# Interface edits in a minibinder against a single-stranded DNA-binding protein

The target was single-stranded DNA-binding protein 2 from *Tropheryma whipplei*: MRGKRMNHITVSGLVATEPRSFLTAEGVHITSFRLAAQDRHFSRNANSWVSGDTNWFTVTGFRALGSNAAESISKGDRVIVYGRLRLRTWGDNKMAVEIEAESFGHDLRWGTSVFSKRFYQLPEASDNLRTKYDVDEAETPEIHAKAA

The starting design was a minibinder of 63 residues: SGPPFTNEEVREALAAMREALEAGDAPATLSFFVLVGFAADDDMSEEDDRELYRLMRELERQQ

The two are predicted to dock like this:
């Protein structure tokens, strides 16, 4: 079953499982985890904000996002996830609610994090693939020593 | 779905993965691989774990 249109979603929640990673034979990193998102709503009976039901998502990150997530995200972390929502039926009347993440990071409402910039580095096989699809890239920037 | 899968749910998801693989649907096969990989806090049975990775290796051979 394929969706008719791709919808983007932003969801914040708790990383409920230890992220699992898989590295394909072609070198594509894949990292996934379950996200527990619990809405809060105002209850007239309690005259206060209360927790609602928990919505569960399977979040997947590919390539650089996947690799960085494997080093950065742990069970128990609070995160904000942005990506493409996919609903997939399977088995008898089961629904998988998936986010193919474009980006995610720690939700600083709940704590702190330390950011370490990753330098751009392509494997040779990935360089060939990326060069094929990375239009407008100059082979070598023309930077003369005088301008440095 | 919610918390980690029961053993029956794991086997159903593996069956769905197998069906996607046989249909040549690589994106769906990969989605099910990811879905099953979080099957339980108490670890998946060794038999189911072997089948999961067998299906993934087969997908890679078809790519």
């Amino acid at each position: 079953m394929r969706g008719k249109r791709m919808n983007h979603i932003t969801v914040s929640g708790l990383v409920a499982t230890e992220p699992r990673s898989f590295l394909t034979a072609e070198g594509v990193h894949i990292t996934s985890f379950r996200l527990a998102a619990q809405d809060r709503h105002f209850s007239r009976n309690a005259n206060s904000w209360v927790s609602g039901d928990t919505n569960w998502f399977t979040v997947t990150g590919f390539r650089a996002l996947g690799s960085n997530a494997a080093e950065s995200i742990s069970k128990g972390d609070r995160v904000i996830v942005y990506g493409r929502l996919r609903l997939r039926t399977w088995g008898d009347n089961k629904m998988a609610v998936e986010i193919e993440a474009e980006s995610f990071g720690h939700d600083l409402r709940w704590g702190t994090s330390v950011f370490s910039k990753r330098f751009y580095q392509l494997p040779e096989a990935s360089d060939n693939l990326r060069t094929k699809y990375d239009v407008d890239e100059a082979e070598t920037p023309e930077i003369h020593a005088k301008a440095a | 779905s919610g918390p980690p899968f029961t053993n029956e749910e794991v086997r159903e998801a593996l069956a769905a993965m197998r069906e996607a693989l046989e249909a040549g649907d690589a994106p769906a096969t990969l989605s099910f691989f990811v879905l099953v990989g979080f099957a339980a806090d108490d670890d998946m049975s060794e038999e189911d774990d072997r089948e999961l990775y067998r299906l993934m290796r087969e997908l890679e051979r078809q790519q």

The site lay mostly on the target's β-strands, where aromatic side chains (Phe22, Trp56, Phe62, Trp90) mingled with basic ones (Arg20, Arg34, Arg86, Arg88, Lys94). The binder laid helix 2 across this surface, with helix 1 beside target Trp90 and helix 3 beside target Phe22. All structures and outcomes were computed, and none was tested experimentally. Each variant was made from, and compared with, the best sequence so far, called the working design.

## G2Y

Binder Gly2, in the N-terminal loop, only grazed target Trp56. Adding G2Y was predicted to leave binding about the same. The tyrosine packed against target Arg34 and Trp56, but these contacts brought no evident gain, and the edit was not kept.

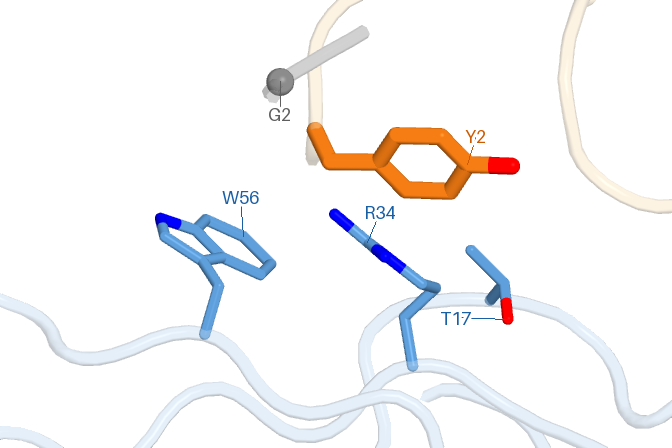
G2Y near target Arg34 and Trp56, with the old binder laid onto the new pose (old side chain gray, new orange, target residues blue). Here and below, any dashes link polar atoms that lie close in one sampled model; only those that persist from model to model count as bonds in the text.

## E60T

Binder Glu60, in helix 3, lay against target Phe22 and hydrogen-bonded to the backbone of target Ala25. The sequence containing E60T was predicted to bind more loosely. It could not be placed reliably on the target; threonine may be too short to reproduce the glutamate's contacts.

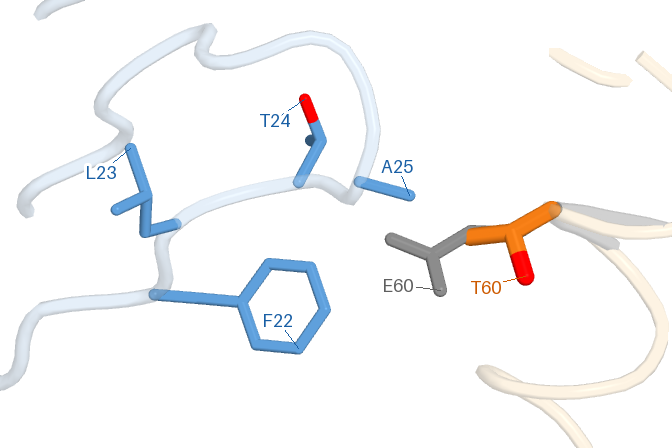
E60T laid onto the earlier pose, near target Phe22 and Ala25.

## G2V

Valine next replaced binder Gly2 at the edge of target Trp56. Where G2V was made, computed affinity was essentially preserved. The valine merely brushed target Ala16 and Trp56, probably burying too little surface to matter, and glycine stayed.

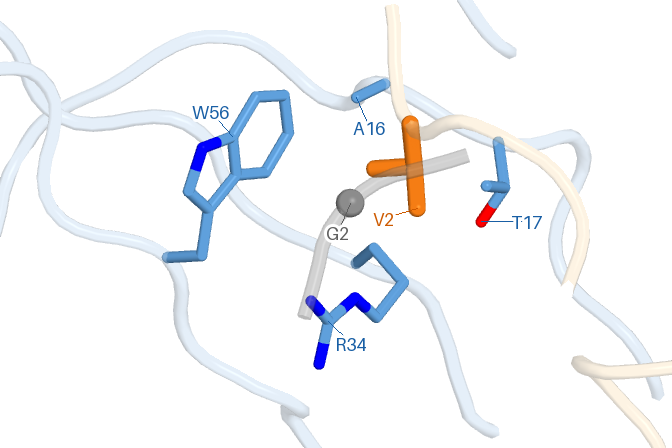
G2V near target Ala16 and Trp56, with the old binder laid onto the new pose.

## P27D + F38A

In binder helix 2, Pro27 scarcely reached target Arg88, while Phe38 rested on target Arg20, Ser32, Phe33 and Arg34. After P27D + F38A, the modelled binder held the target far more tightly, and it became the working design.

Asp27 formed salt bridges with target Arg86 and Arg88. Ala38 still lay on target Ser32, Phe33 and Arg34 and gained a backbone hydrogen bond to target Thr17. Elsewhere, binder Ala39 met target Arg34 and binder Tyr53 hydrogen-bonded to target Arg20, although binder Glu9 left target Lys94. Charge pairing and a more closely seated helix may both have helped, but neither edit was tested alone.

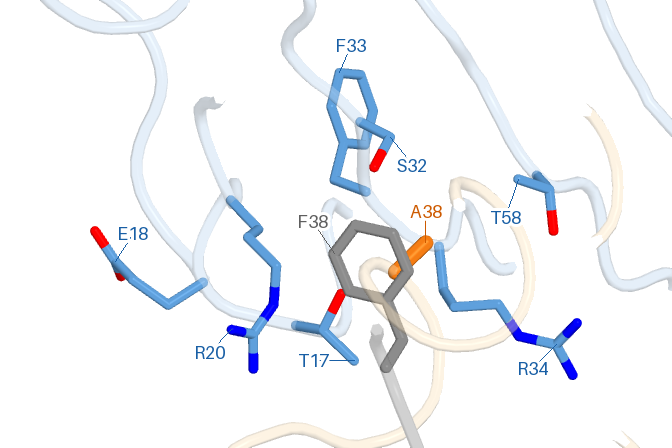
F38A near target Thr17, Ser32, Phe33 and Arg34.

## E9F + D41R

Binder Glu9, in helix 1, grazed target Trp90, and loop residue Asp41 touched target Thr17 and formed a salt bridge with target Lys75. In the E9F + D41R variant, the predicted interaction was greatly weakened. No dependable pose emerged, so repulsion between Arg41 and target Lys75 remained only a plausible cause.

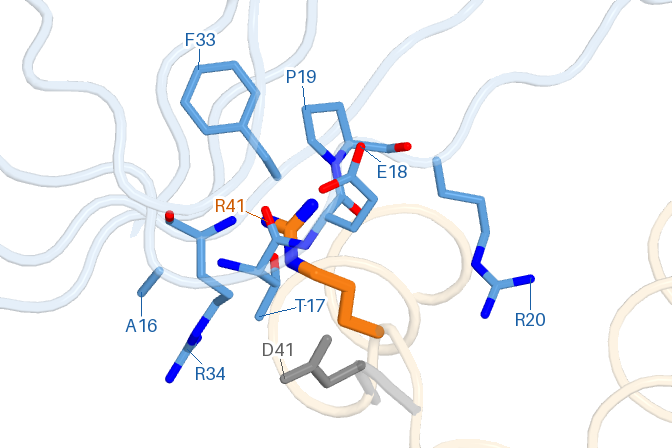
D41R laid onto the earlier pose, near target Thr17 and Arg20.

## A28Y + A38S

In binder helix 2, Ala28 brushed target Arg88, and Ala38 sat on the target strand from Ser32 to Arg34. Adding A28Y + A38S was expected to make binding much weaker. The pose was uncertain. Tyrosine's bulk or the cost of burying a serine hydroxyl could have been responsible.

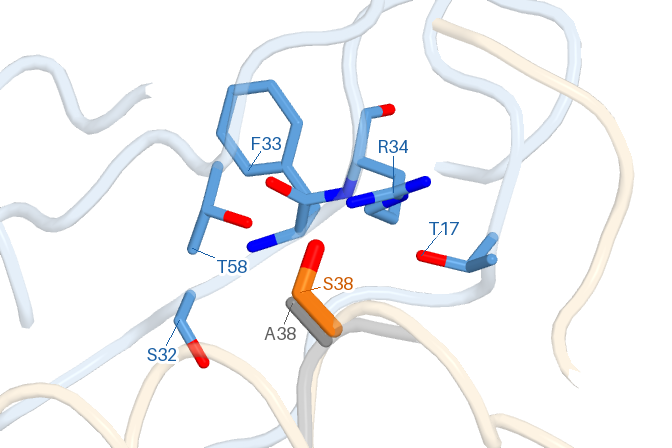
A38S laid onto the earlier pose, near target Ser32, Phe33 and Arg34.

## E9R + E60D

Binder Glu9 lay at the fringe of target Trp90, while Glu60 now spanned target Phe22, Thr24 and Ala25. The sequence containing E9R + E60D bound far more loosely in the prediction. Arg9 packed against target Trp90, and Asp60 kept the bond to target Ala25 but lost Phe22. Binder Ala38 and Ala39 also left target Arg34, and binder Asp41 left target Thr17. The shorter acid may have shifted the binder, though Arg9 could also have contributed.

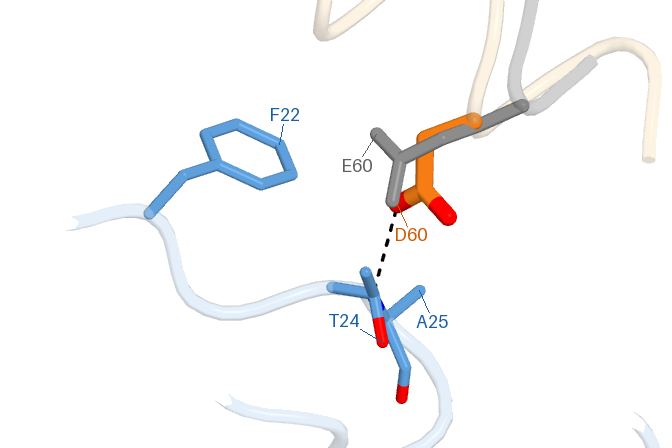
E60D near target Phe22, Thr24 and Ala25.

## R57V

Binder Arg57, in helix 3, leaned on target Phe22. Where R57V was made, predicted affinity fell. Valine made no lasting target contact, and the bond from binder Tyr53 to target Arg20 disappeared. A long side chain was probably needed to reach the ring.

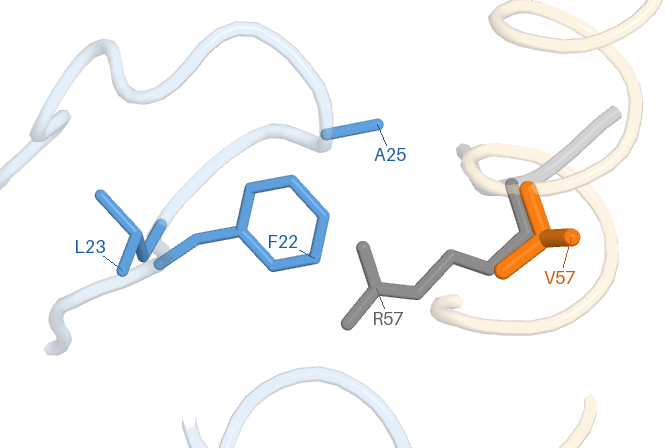
R57V near target Phe22 and Leu23.

## E60A

This edit removed the carboxylate of binder Glu60, the residue touching target Phe22, Thr24 and Ala25. After E60A, the binder was predicted to hold on far more loosely than the working design. Alanine only skimmed target Ala25. Binder Tyr53 switched its hydrogen bond from target Arg20 to the target's Ser21 backbone, binder Ala39 left target Arg34, and binder Leu30 met target Ile30. As a lone edit, it suggested that glutamate's reach and hydrogen bonding helped anchor helix 3.

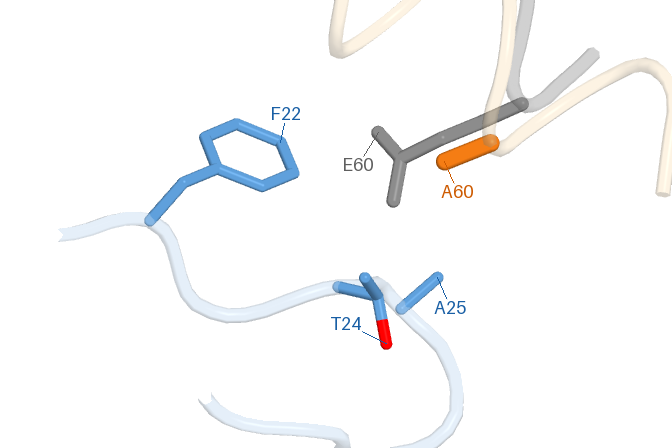
E60A near target Phe22, Thr24 and Ala25.

## V34Y + A38L

In binder helix 2, Val34 rested on target Thr60, and Ala38 on target Ser32, Phe33 and Arg34. In the V34Y + A38L variant, the computed interaction was severely weakened. No reliable pose was found, perhaps because the larger side chains did not fit between helix and sheet.

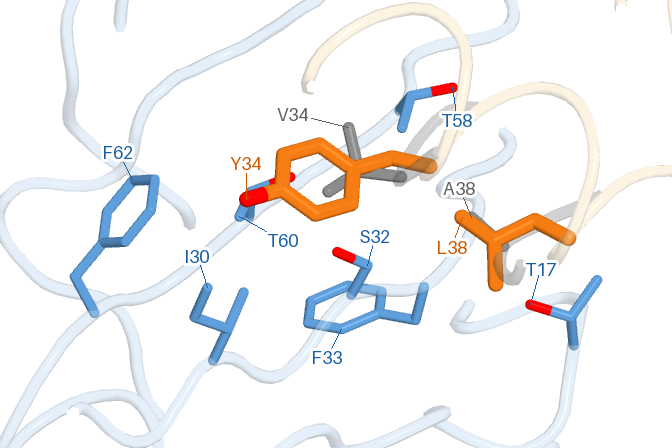
V34Y + A38L near target Ser32, Phe33, Thr60 and Phe62.

## P4Y + D49R

Binder Pro4, in the N-terminal loop, grazed target Thr17, and Asp49, in helix 3, formed a salt bridge with target Arg20. Adding P4Y + D49R was predicted to make binding tighter, and both edits were carried forward.

Tyr4 packed against target Thr17, and binder Pro3 gained a backbone hydrogen bond to target Arg34. Arg49 had no stable target partner, binder Asp41 lost target Thr17 and Lys75, and binder Tyr53 lost its bond to target Arg20. Better seating of the N-terminal loop may have outweighed these losses, but the two edits were not separated.

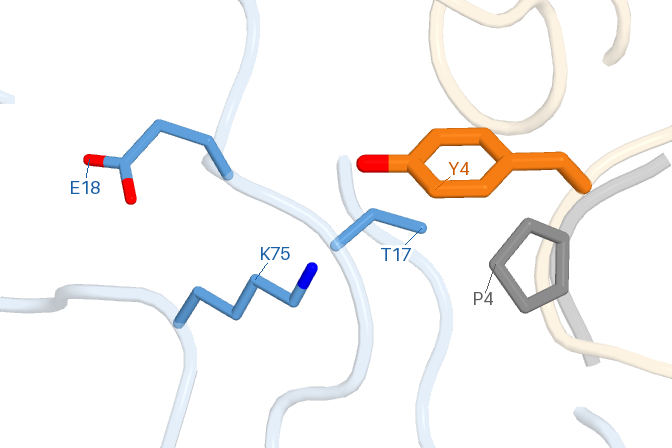
P4Y near target Thr17, Glu18 and Lys75.

## V34W + Q63I

Binder Val34 touched target Thr60, whereas the terminal Gln63 had no persistent contact. The sequence containing V34W + Q63I was predicted to bind much more loosely. Trp34 reached target Ile30, Thr60 and Phe62, and Ile63 remained free. The added contacts did not explain the loss, although the indole may have crowded the interface.

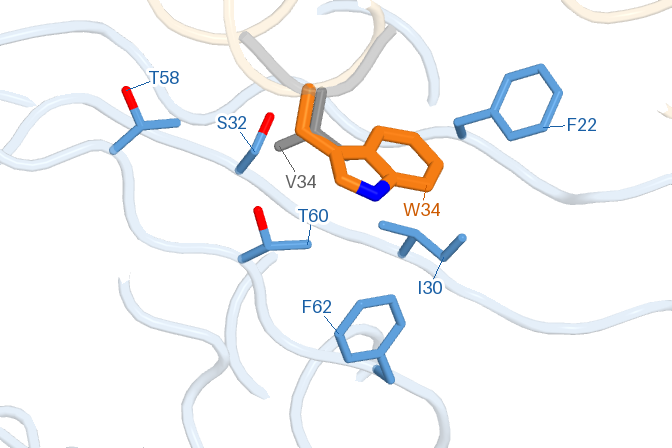
V34W near target Ile30, Thr60 and Phe62.

## V34A + L35F

In binder helix 2, Val34 lay on target Thr60, and Leu35 on target Trp90 and Ala96. Where V34A + L35F was made, modelled affinity was about the same, and the pair was not adopted. Ala34 kept its contact and added a backbone hydrogen bond to target Ser32. Phe35 additionally reached target Thr58, and binder Glu9 settled against target Trp90. The edits may have been individually neutral or mutually compensating.

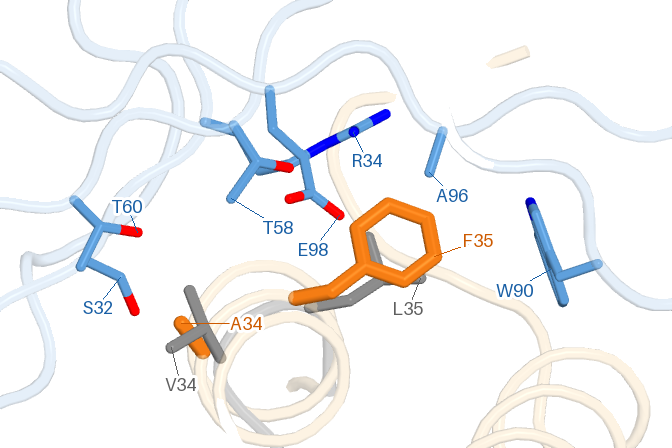
V34A + L35F near target Ser32, Thr58, Thr60 and Trp90.

## G37L

Binder Gly37, in helix 2, made a backbone hydrogen bond to target Arg20. After G37L, the binder was expected to hold the target more tightly, and the edit joined the working design. Leucine packed against target Arg20 and Ser32 in place of that bond. It probably filled vacant space along the arginine's aliphatic stem, and may also have steadied the helix.

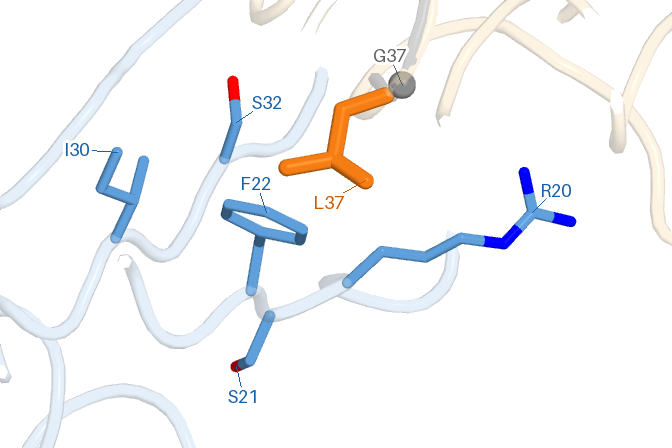
G37L near target Arg20 and Ser32.

## P3I + A28Y

Binder Pro3 touched target Ala16 and Trp56 and made a backbone bond to target Arg34, while binder Ala28 grazed target Arg88. In the P3I + A28Y variant, the predicted interaction was weakened. Ile3 retained proline's contacts. Tyr28 packed against target Arg88, but binder Phe32 lost that residue, and binder Ala38 lost its bond to target Thr17. The tyrosine may have displaced a more useful contact.

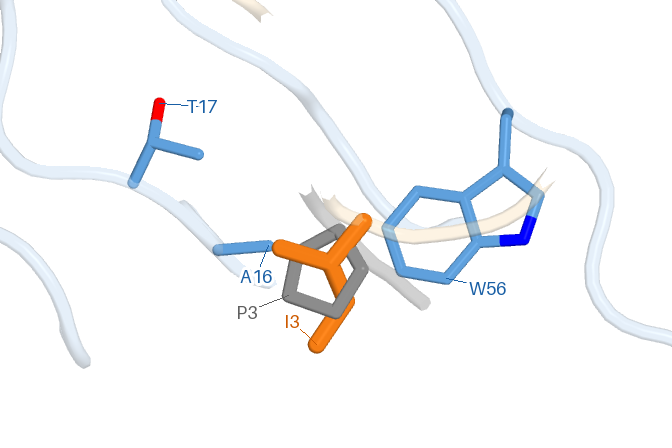
P3I near target Ala16, Thr17 and Trp56.

## A13E + A38L

Binder Ala13, in helix 1, lay against target Trp90, and Ala38 remained on target Ser32, Phe33 and Arg34. Adding A13E + A38L was predicted to make binding far weaker. Glu13 hydrogen-bonded to target Trp90, which gained binder Ala16 as a neighbor but lost binder Phe5. Leu38 reached target Arg20 but gave up Thr17 and Arg34, and binder Pro3 moved from target Ala16 and Arg34 to Thr17. Leucine may have wedged the helix outward, though its effect was not isolated.

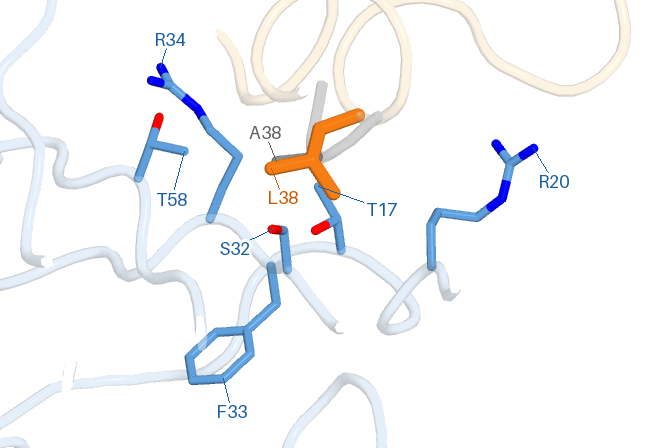
A38L near target Arg20, Ser32, Phe33 and Arg34.

## F32V + A39M

In binder helix 2, Phe32 packed against target Arg88 and Trp90, and Ala39 against target Arg34. The sequence containing F32V + A39M was computed to bind far more loosely. Val32 only brushed target Trp90, Met39 kept target Arg34, and binder Ala38 lost its bond to target Thr17. Removing a ring suited to both cationic and aromatic neighbors was a likely contributor.

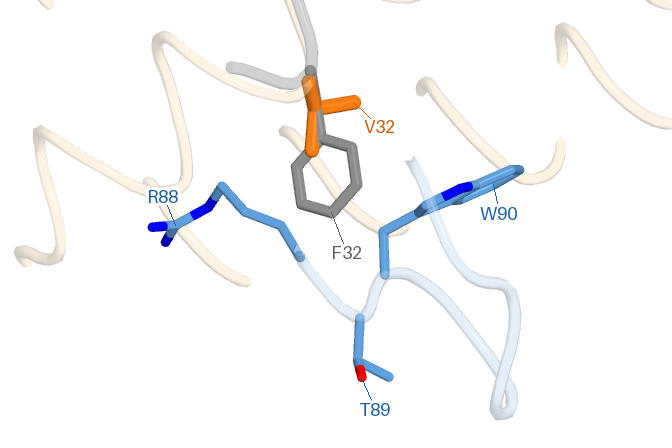
F32V near target Arg88 and Trp90.

## L37V + E60S

Binder Leu37 covered target Arg20 and Ser32, and Glu60 still engaged target Phe22, Thr24 and Ala25. Where L37V + E60S was made, predicted affinity declined. Val37 touched target Arg20 and made a backbone bond to it, but lost target Ser32. Ser60 only grazed target His144 and Lys146. Both replacements were probably too short to maintain the earlier packing.

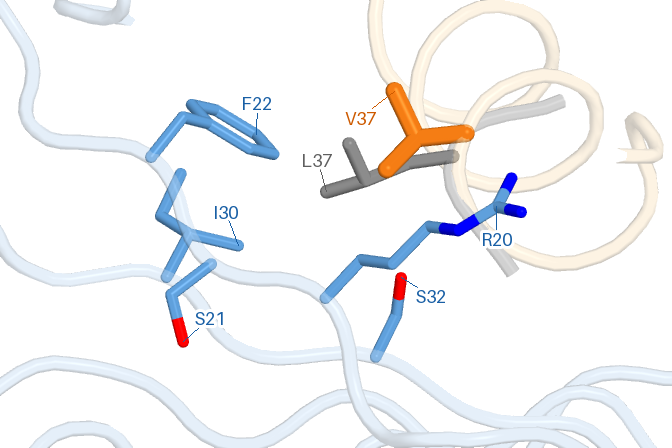
L37V near target Arg20 and Ser32.

## P4Y + P27D + G37L + F38A + D49R

The best design overall was the one reached with G37L: SGPYFTNEEVREALAAMREALEAGDADATLSFFVLVLAAADDDMSEEDRRELYRLMRELERQQ

It carried these five edits, had a confidently modelled interface, and was predicted to bind far more tightly than the starting design.

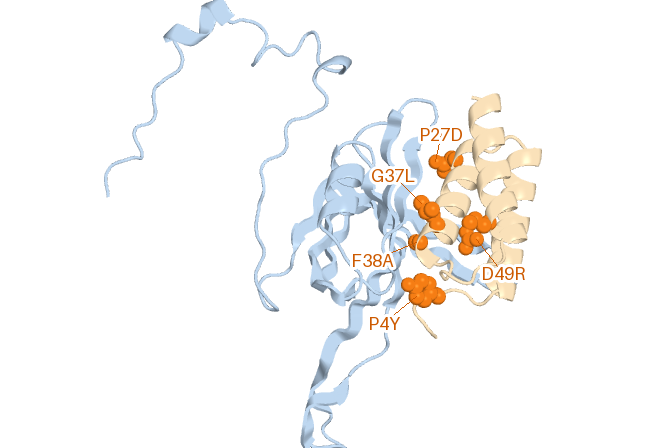
The final complex, with the target pale blue, the binder pale orange and side chains that differ from the start as orange spheres.

## What this target wants from a binder

The predictions favored a helix 2 that matched the target's sheet in charge and shape. On the binder, this meant an acid at 27 facing target Arg86 and Arg88, an aromatic ring at 32 against target Arg88 and Trp90, a hydrophobic residue at 35, and leucine at 37 beside target Arg20. Small side chains were favored at 34 and 38, with alanine at the latter. On the flanks, the predictions favored the long side chains of binder Arg57 and Glu60 around target Phe22, and binder Tyr4, tested only alongside Arg49, against target Thr17.

They disfavored shortening binder residue 57 or 60 and, on the evidence of paired edits, placing large rings at 28 or 34, replacing Ala38 with serine or leucine, removing the ring at 32, or reversing the charge at 41. Extra contacts alone did not ensure tighter predicted binding: added bulk helped at 37 but made little difference at 2.